# A minibinder for the response regulatory domain of a Patescibacteria protein

The site posed a mixed chemical problem. Most of it was one helix of the target, with small and greasy side chains beside an exposed aromatic ring and a few polar groups. Acidic residues sat at one end, and a second short stretch added a greasy contact alongside. A good binder had to fill the greasy part closely while still satisfying charge and hydrogen bonds around it. The target was the response regulatory domain of a Patescibacteria protein; such domains typically act as switches in bacterial signalling. All structures and binding outcomes here were computed from modelled interfaces, and none was measured.

Target sequence: MSKKILIIEDETALLYALQSQLAVSGYQPLAADDGEKALKILEKEKPNAIILDIILPKMDGWAFLKKIKSGEKTKNIPVIIVSNLSDEASQARGIELGAKDYLVKTNYTISELVDKIKELTK

Starting minibinder, the first parent sequence: MSPAERLMLRSPRQMEEIIRNIAERVERYARQGMSEEELMRWVEQQFYYFEEFVEGVERRLSQ

On the target, the helix ran from Thr12 to Val24, with Asp10 and Glu11 just before it and Thr109 and Ile110 alongside. The binder met this surface with its second and third helices. Below, "the parent sequence" means the best design up to that point, and each candidate was compared with it.

## 1. Glu51 to Arg

This change reversed a charge on the binder's third helix, at a position with no steady contact to the target. The candidate was expected to bind the target about as tightly as the parent sequence, which stayed in place. Arg51 found no steady contact either. The neighbouring Phe53 lost its backbone hydrogen bond to the target's Ser20, apparently at little cost. The likely reason for the flat result is that the side chain was too far from the target for its charge to matter.

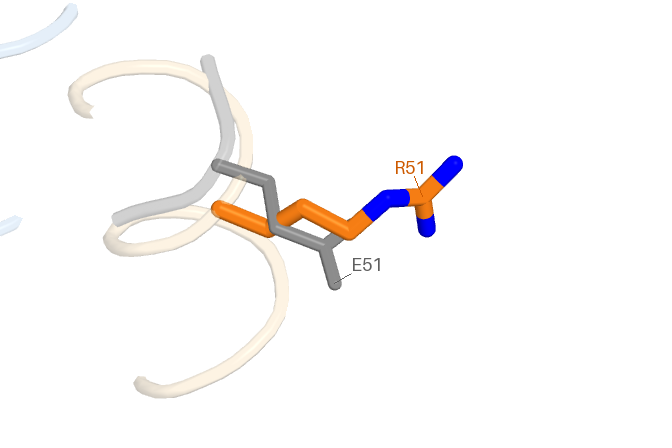
Close-up of Glu51 to Arg, with the old side chain in gray and the new one in orange; no target residue is close enough to be drawn. Only one of the repeated predictions is pictured each time, with dashes for its possible hydrogen bonds; the text goes by what most predictions agree on, which may be fewer bonds.

## 2. Glu17 to Val and Arg59 to Val

Glu17, on the second helix, hydrogen-bonded to the target's Tyr16 and lay against its ring. Arg59, near the end of the third helix, rested on the target's Val24. Computed against the parent sequence, the paired change was strongly negative for binding, so it was dropped. The model gave no placement reliable enough to read new contacts from. Valine cannot hydrogen-bond through its side chain, so losing the link to Tyr16 may have hurt, but the pair does not show which change did the damage.

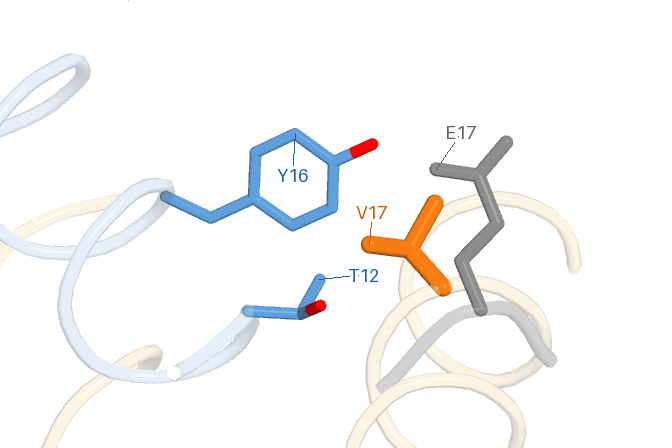
Close-up of Glu17 to Val, laid onto the earlier design's pose, with the target's Thr12 and Tyr16.

## 3. Glu52 to Tyr and Phe53 to Met

Glu52, on the third helix, hydrogen-bonded to the target's Gln21 through both backbone and side chain, and touched Ile110. Phe53 sat against the target's Tyr16, Ala17 and Ser20, with a backbone hydrogen bond to Ser20. Checked in silico, the candidate looked like a severe downgrade, and the parent sequence was kept. No trustworthy pose came back. One plausible reason is that a bulky ring at 52 and a flexible chain at 53 upset a closely fitted stretch, though the two effects cannot be separated.

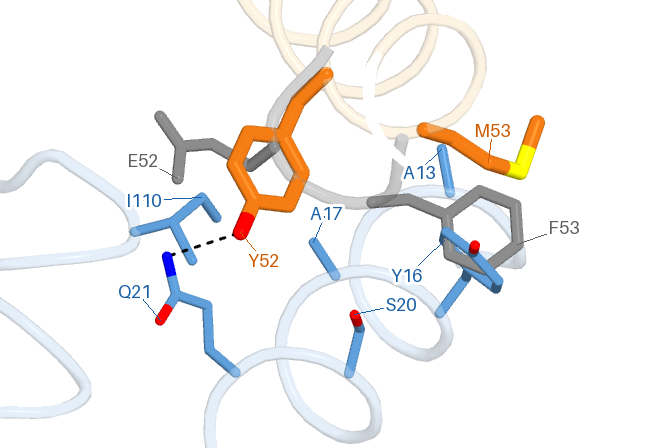
Close-up of Glu52 to Tyr and Phe53 to Met, with the target's Ala13, Tyr16, Ala17, Ser20, Gln21 and Ile110.

## 4. Gly56 to Ile and Arg60 to Glu

Gly56 made only slight contact with the target's Ser20, Gln21 and Val24, while Arg60 lay over Ala23 and Val24. With both changes introduced, the prediction was looser binding, and the parent sequence stayed. Ile56 now pressed on Ser20 and Gln21, and Glu60 kept only Val24. Gln45 gained a hydrogen bond to the target's Asn84 and Gln46 a contact with Glu11, but Tyr48 lost its contact with Ile110, and Glu52 lost both hydrogen bonds to Gln21. The added bulk at 56 may have disturbed its neighbours, although Glu60 could share the blame.

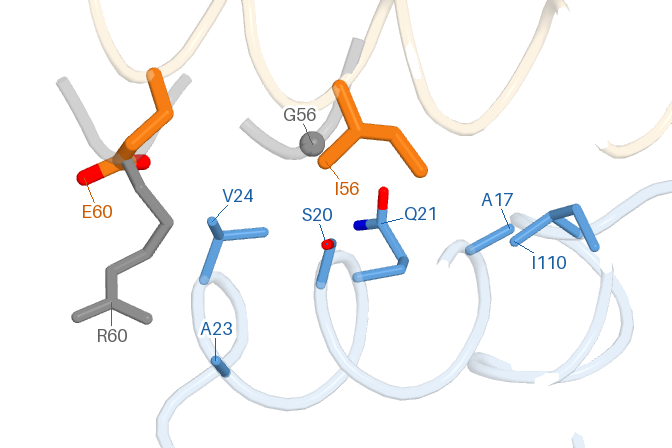
Close-up of Gly56 to Ile and Arg60 to Glu, with the target's Ala17, Ser20, Gln21, Ala23, Val24 and Ile110.

## 5. Trp42 to His and Tyr49 to Ser

Trp42 hydrogen-bonded to the target's Glu11 and lay against it. Tyr49, a turn or two along the same helix, covered the target's Ala13, Leu14 and Ile110. Carrying both changes, the binder was probably far weaker than the parent sequence, and neither was kept. The new contacts could not be read with any confidence. Serine is much smaller and more polar than tyrosine, so it would probably leave the greasy patch poorly covered; how much His42 contributed is unknown.

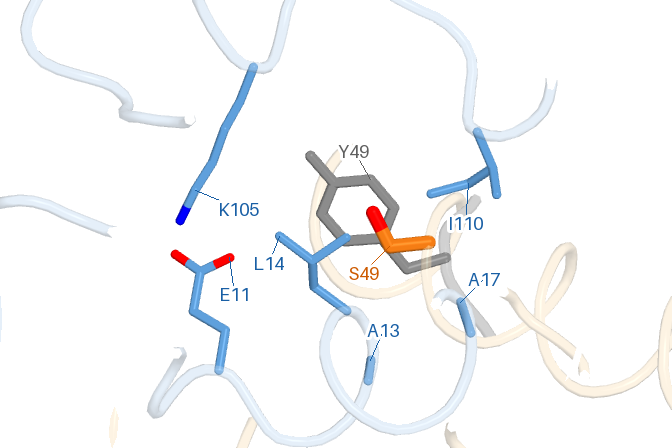
Close-up of Tyr49 to Ser, laid onto the earlier design's pose, with the target's Glu11, Ala13, Leu14, Ala17, Lys105 and Ile110.

## 6. Glu52 to Gln

Here Glu52, with its two hydrogen bonds to the target's Gln21 and its contact with Ile110, was changed alone. One would have expected this candidate to bind about as tightly as the parent sequence, which was retained. Gln52 kept the backbone hydrogen bond and the contact with Ile110 but lost the side-chain hydrogen bond. Glutamine is nearly the same size as glutamate, which probably let it keep the rest of the fit.

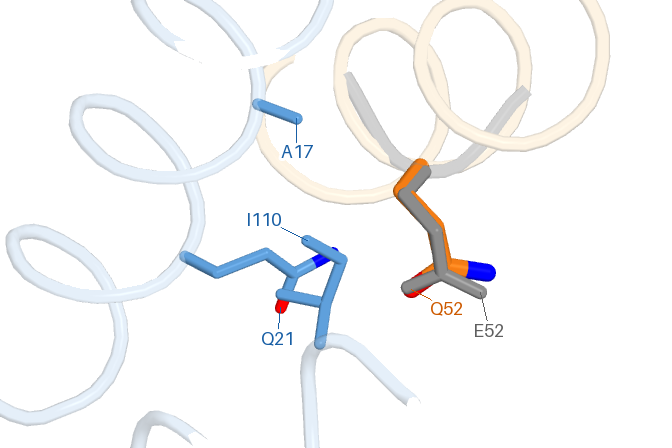
Close-up of Glu52 to Gln, with the target's Ala17, Gln21 and Ile110.

## 7. Arg59 to Gln

Arg59 touched the target's Val24 and made no salt bridge. Computed against the parent sequence, the change was flat for binding, and it was not carried forward. Gln59 still rested on Val24, though Gln63 at the binder's tail lost its hydrogen bond to that residue's backbone. The positive charge probably mattered little here, since the contact was with a greasy side chain that glutamine could also reach.

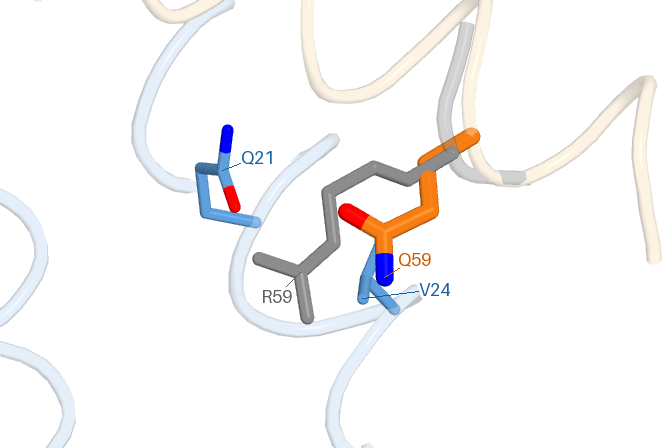
Close-up of Arg59 to Gln, with the target's Gln21 and Val24.

## 8. Gln45 to His

Gln45 sat at the edge of the interface, grazing the target's Asn84, Lys105 and Thr106. Checked in silico, the histidine candidate looked like a downgrade, and the parent sequence remained. His45 settled against Thr106, while Gln63 again lost its hydrogen bond to the backbone of Val24. That same loss had accompanied a flat prediction for Gln59, so it is a poor explanation by itself. The contacts leave this result unexplained.

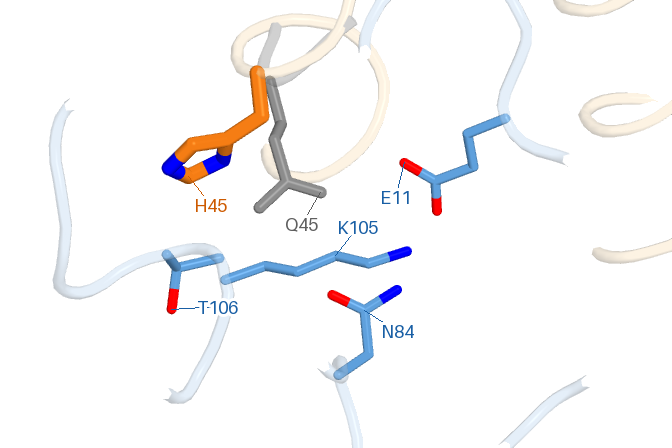
Close-up of Gln45 to His, with the target's Glu11, Asn84, Lys105 and Thr106.

## 9. Gln14 to Arg and Glu52 to Gln

Gln14, near the start of the second helix, lay against the target's Tyr16. Glu52 had its familiar contacts with Gln21 and Ile110. With the two changes together, tighter binding was predicted, and both were carried into a new parent sequence. Arg14 still lay against Tyr16, and Gln52 behaved as it had alone; Asn21 lost a hydrogen bond to the backbone of Asp10. Because Gln52 alone had been flat, the gain points towards Arg14 or the combination. A long, positively charged side chain can pair well with an aromatic ring, which may be the reason.

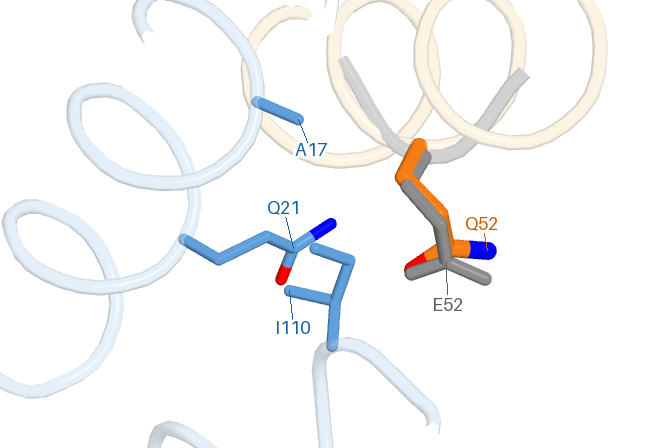
Close-up of Glu52 to Gln, with the target's Ala17, Gln21 and Ile110.

## 10. Arg25 to Val

Arg25, on the second helix, formed a salt bridge with the target's Asp10. Carrying valine instead, the binder was probably weaker than the parent sequence, so arginine stayed. Val25 made no steady contact with the target. The simplest inference is that an uncharged, shorter side chain left the acidic Asp10 without its partner.

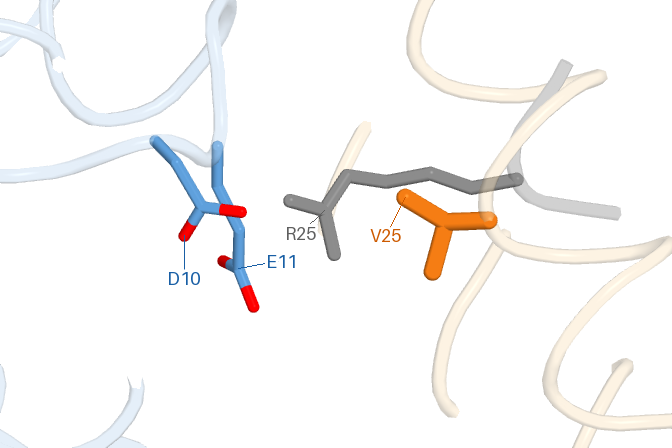
Close-up of Arg25 to Val, with the target's Asp10 and Glu11.

## 11. Gln46 to Asn and Tyr49 to Asp

Gln46 hydrogen-bonded to the target's Glu11, and Tyr49 covered Ala13, Leu14 and Ile110. The candidate was expected to bind far more weakly than the parent sequence, and both changes were discarded. No dependable pose was available to show what replaced the old contacts. A negative charge facing a greasy patch is a likely cause, but the shorter Asn46 changed at the same time.

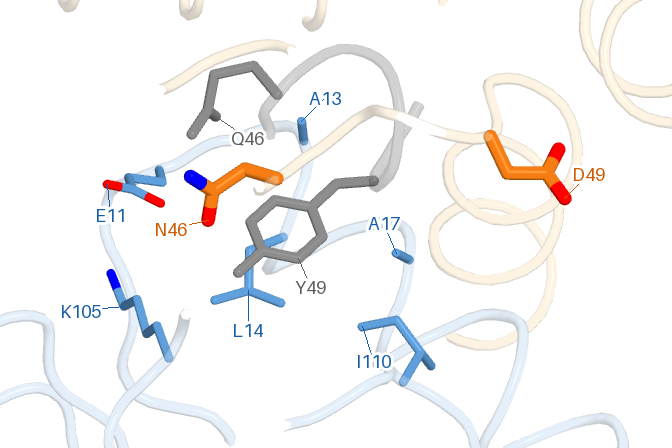
Close-up of Tyr49 to Asp and Gln46 to Asn, laid onto the earlier design's pose, with the target's Glu11, Ala13, Leu14, Ala17, Lys105 and Ile110.

## 12. Gln46 to His and Tyr49 to Trp

The same two positions changed again, this time to ring-bearing side chains, putting at stake the hydrogen bond to the target's Glu11 and the cover over Ala13, Leu14 and Ile110. Computed against the parent sequence, the pair was strongly negative for binding, and it was set aside. The modelled pose was too uncertain to list new contacts. Tryptophan is aromatic but larger than tyrosine, so it may not have fitted the space; His46 could equally be responsible.

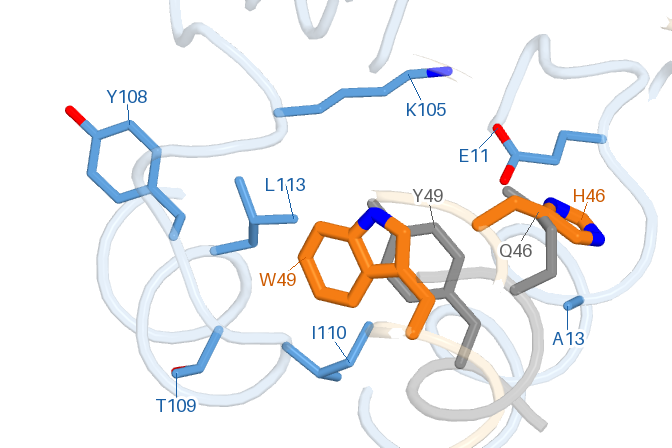
Close-up of Tyr49 to Trp and Gln46 to His, with the target's Glu11, Ala13, Lys105, Tyr108, Thr109, Ile110 and Leu113.

## 13. Tyr49 to Ala

This change tested Tyr49 by itself, removing the ring that lay over the target's Ala13, Leu14 and Ile110. Checked in silico, it looked like a severe downgrade, and the parent sequence held. Again, no pose was firm enough to describe Ala49's surroundings. Since nothing else had changed, the predicted loss belongs to this position. Alanine is probably too small to cover the greasy patch.

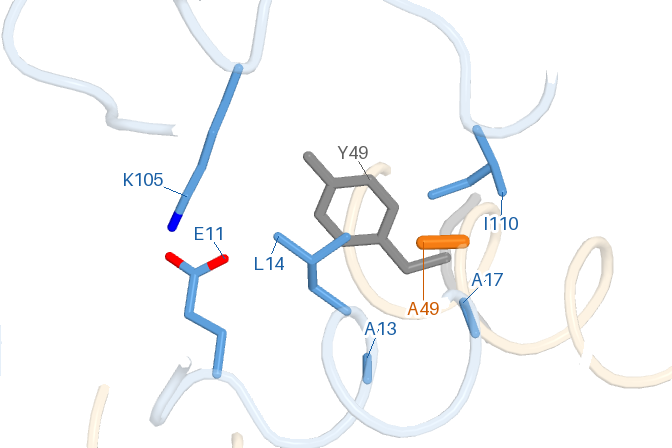
Close-up of Tyr49 to Ala, laid onto the earlier design's pose, with the target's Glu11, Ala13, Leu14, Ala17, Lys105 and Ile110.

## 14. Met15 to Lys

Met15 sat beside Arg14 on the second helix but had no steady contact with the target. With lysine introduced, tighter binding was predicted, and Lys15 joined Arg14 and Gln52 in the new parent sequence. Lys15 made no steady contact either, so the interface does not explain the gain. The added positive charge might help at longer range, but that is only a guess.

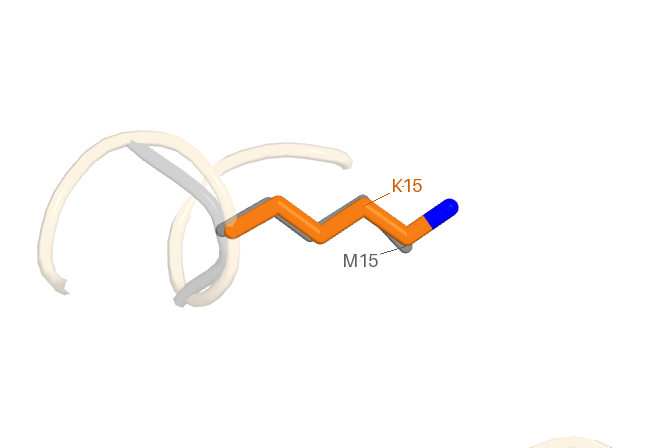
Close-up of Met15 to Lys; no target residue is close enough to be drawn.

## 15. Arg14 to Gln and Glu38 to Asp

Arg14 lay against the target's Tyr16; Glu38, at the start of the third helix, had no steady contact. Carrying both changes, the binder was probably much weaker than the parent sequence, which was kept. Gln14 still touched Tyr16, and Asp38 touched nothing steadily. The contacts therefore do not account for the size of the drop, and the pair leaves its source open.

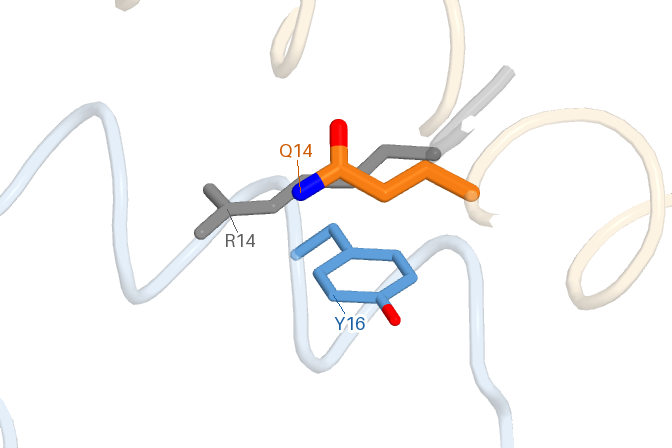
Close-up of Arg14 to Gln, with the target's Tyr16.

## 16. Arg14 to Gln

Now the residue against the target's Tyr16 was changed alone. The candidate was expected to bind more weakly than the parent sequence, so Arg14 stayed. Gln14 kept its contact with Tyr16, and Gln63 even regained a hydrogen bond to the backbone of Val24. The loss probably reflects the missing length and charge of arginine. It was smaller than the loss with Asp38 present, which suggests that Asp38 carried a cost of its own, for reasons the contacts do not show.

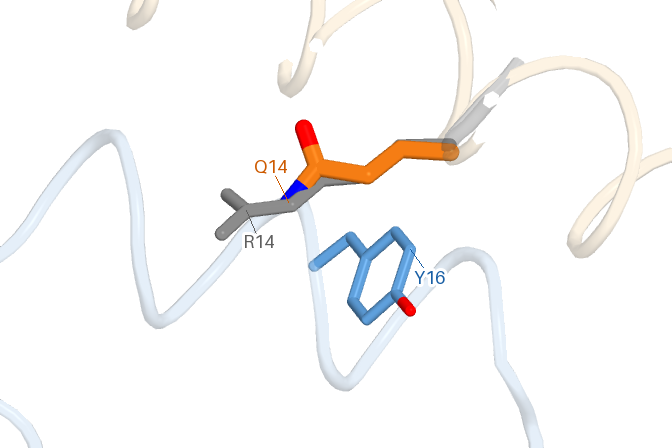
Close-up of Arg14 to Gln, with the target's Tyr16.

## 17. Arg14 to Gln and Arg59 to Gln

Arg14 lay against the target's Tyr16 and Arg59 against its Val24. Computed against the parent sequence, replacing both was negative for binding, and neither change was kept. Gln14 and Gln59 touched the same target residues as the arginines had. Gln14 alone had already been predicted to weaken binding, whereas Gln59 alone had been flat in the starting design, so the loss of Arg14 is the likelier cause.

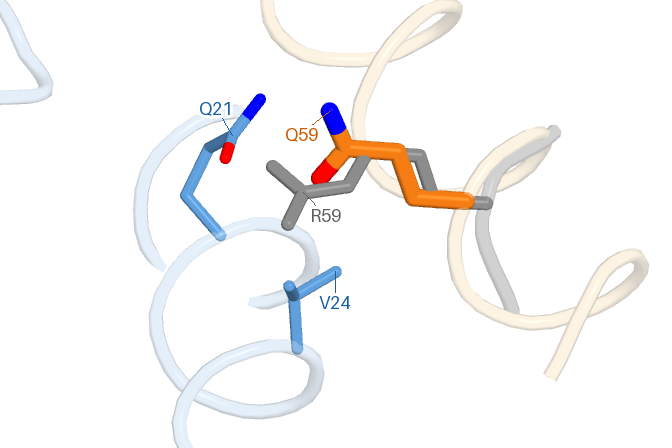
Close-up of Arg59 to Gln, with the target's Gln21 and Val24.

## The best design

The best candidate was the parent sequence that carried Arg14, Lys15 and Gln52. It was predicted to bind far better than the starting design, through a confidently modelled interface.

Final sequence: MSPAERLMLRSPRRKEEIIRNIAERVERYARQGMSEEELMRWVEQQFYYFEQFVEGVERRLSQ

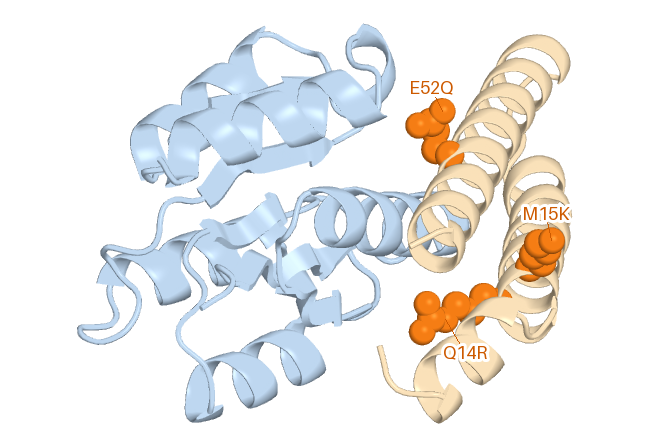
The whole final complex, with the target in pale blue, the binder in pale orange, and the side chains that differ from the start shown as orange spheres.

## What this target wants from a binder

The predictions favor a tyrosine at binder position 49, over the target's Ala13, Leu14 and Ile110. Alanine failed there alone; serine, aspartate and tryptophan failed alongside other changes. Small or charged side chains look unsuitable, while the case against tryptophan is less certain.

They also favor positive charge at two places on the second helix: arginine at 14, against the target's Tyr16, and arginine at 25, facing Asp10. Glutamine at 14 kept the contact but lost predicted strength, a reminder that a contact list does not capture everything. Lysine at 15 helped without touching the target.

Position 52 accepts glutamate or glutamine, both of which keep the backbone hydrogen bond to Gln21. Tyrosine there is doubtful, having been tried only with Met53. Position 59 tolerates glutamine in place of arginine, provided Arg14 is kept; valine was tried only together with Val17. Glutamine looks better than histidine at 45.

Some advice must stay tentative. Phe53, Glu17, Trp42 and Gln46 make sensible contacts, but each was changed only with a partner, as were Gly56 and Arg60. Ile18, Asn21 and Tyr48 were never changed, so only their modelled contacts with Thr12, Ala13, Tyr16, Thr109 and Ile110 argue for keeping them. The safest course is to hold the tyrosine and the two arginines fixed, and to test the uncertain positions one at a time.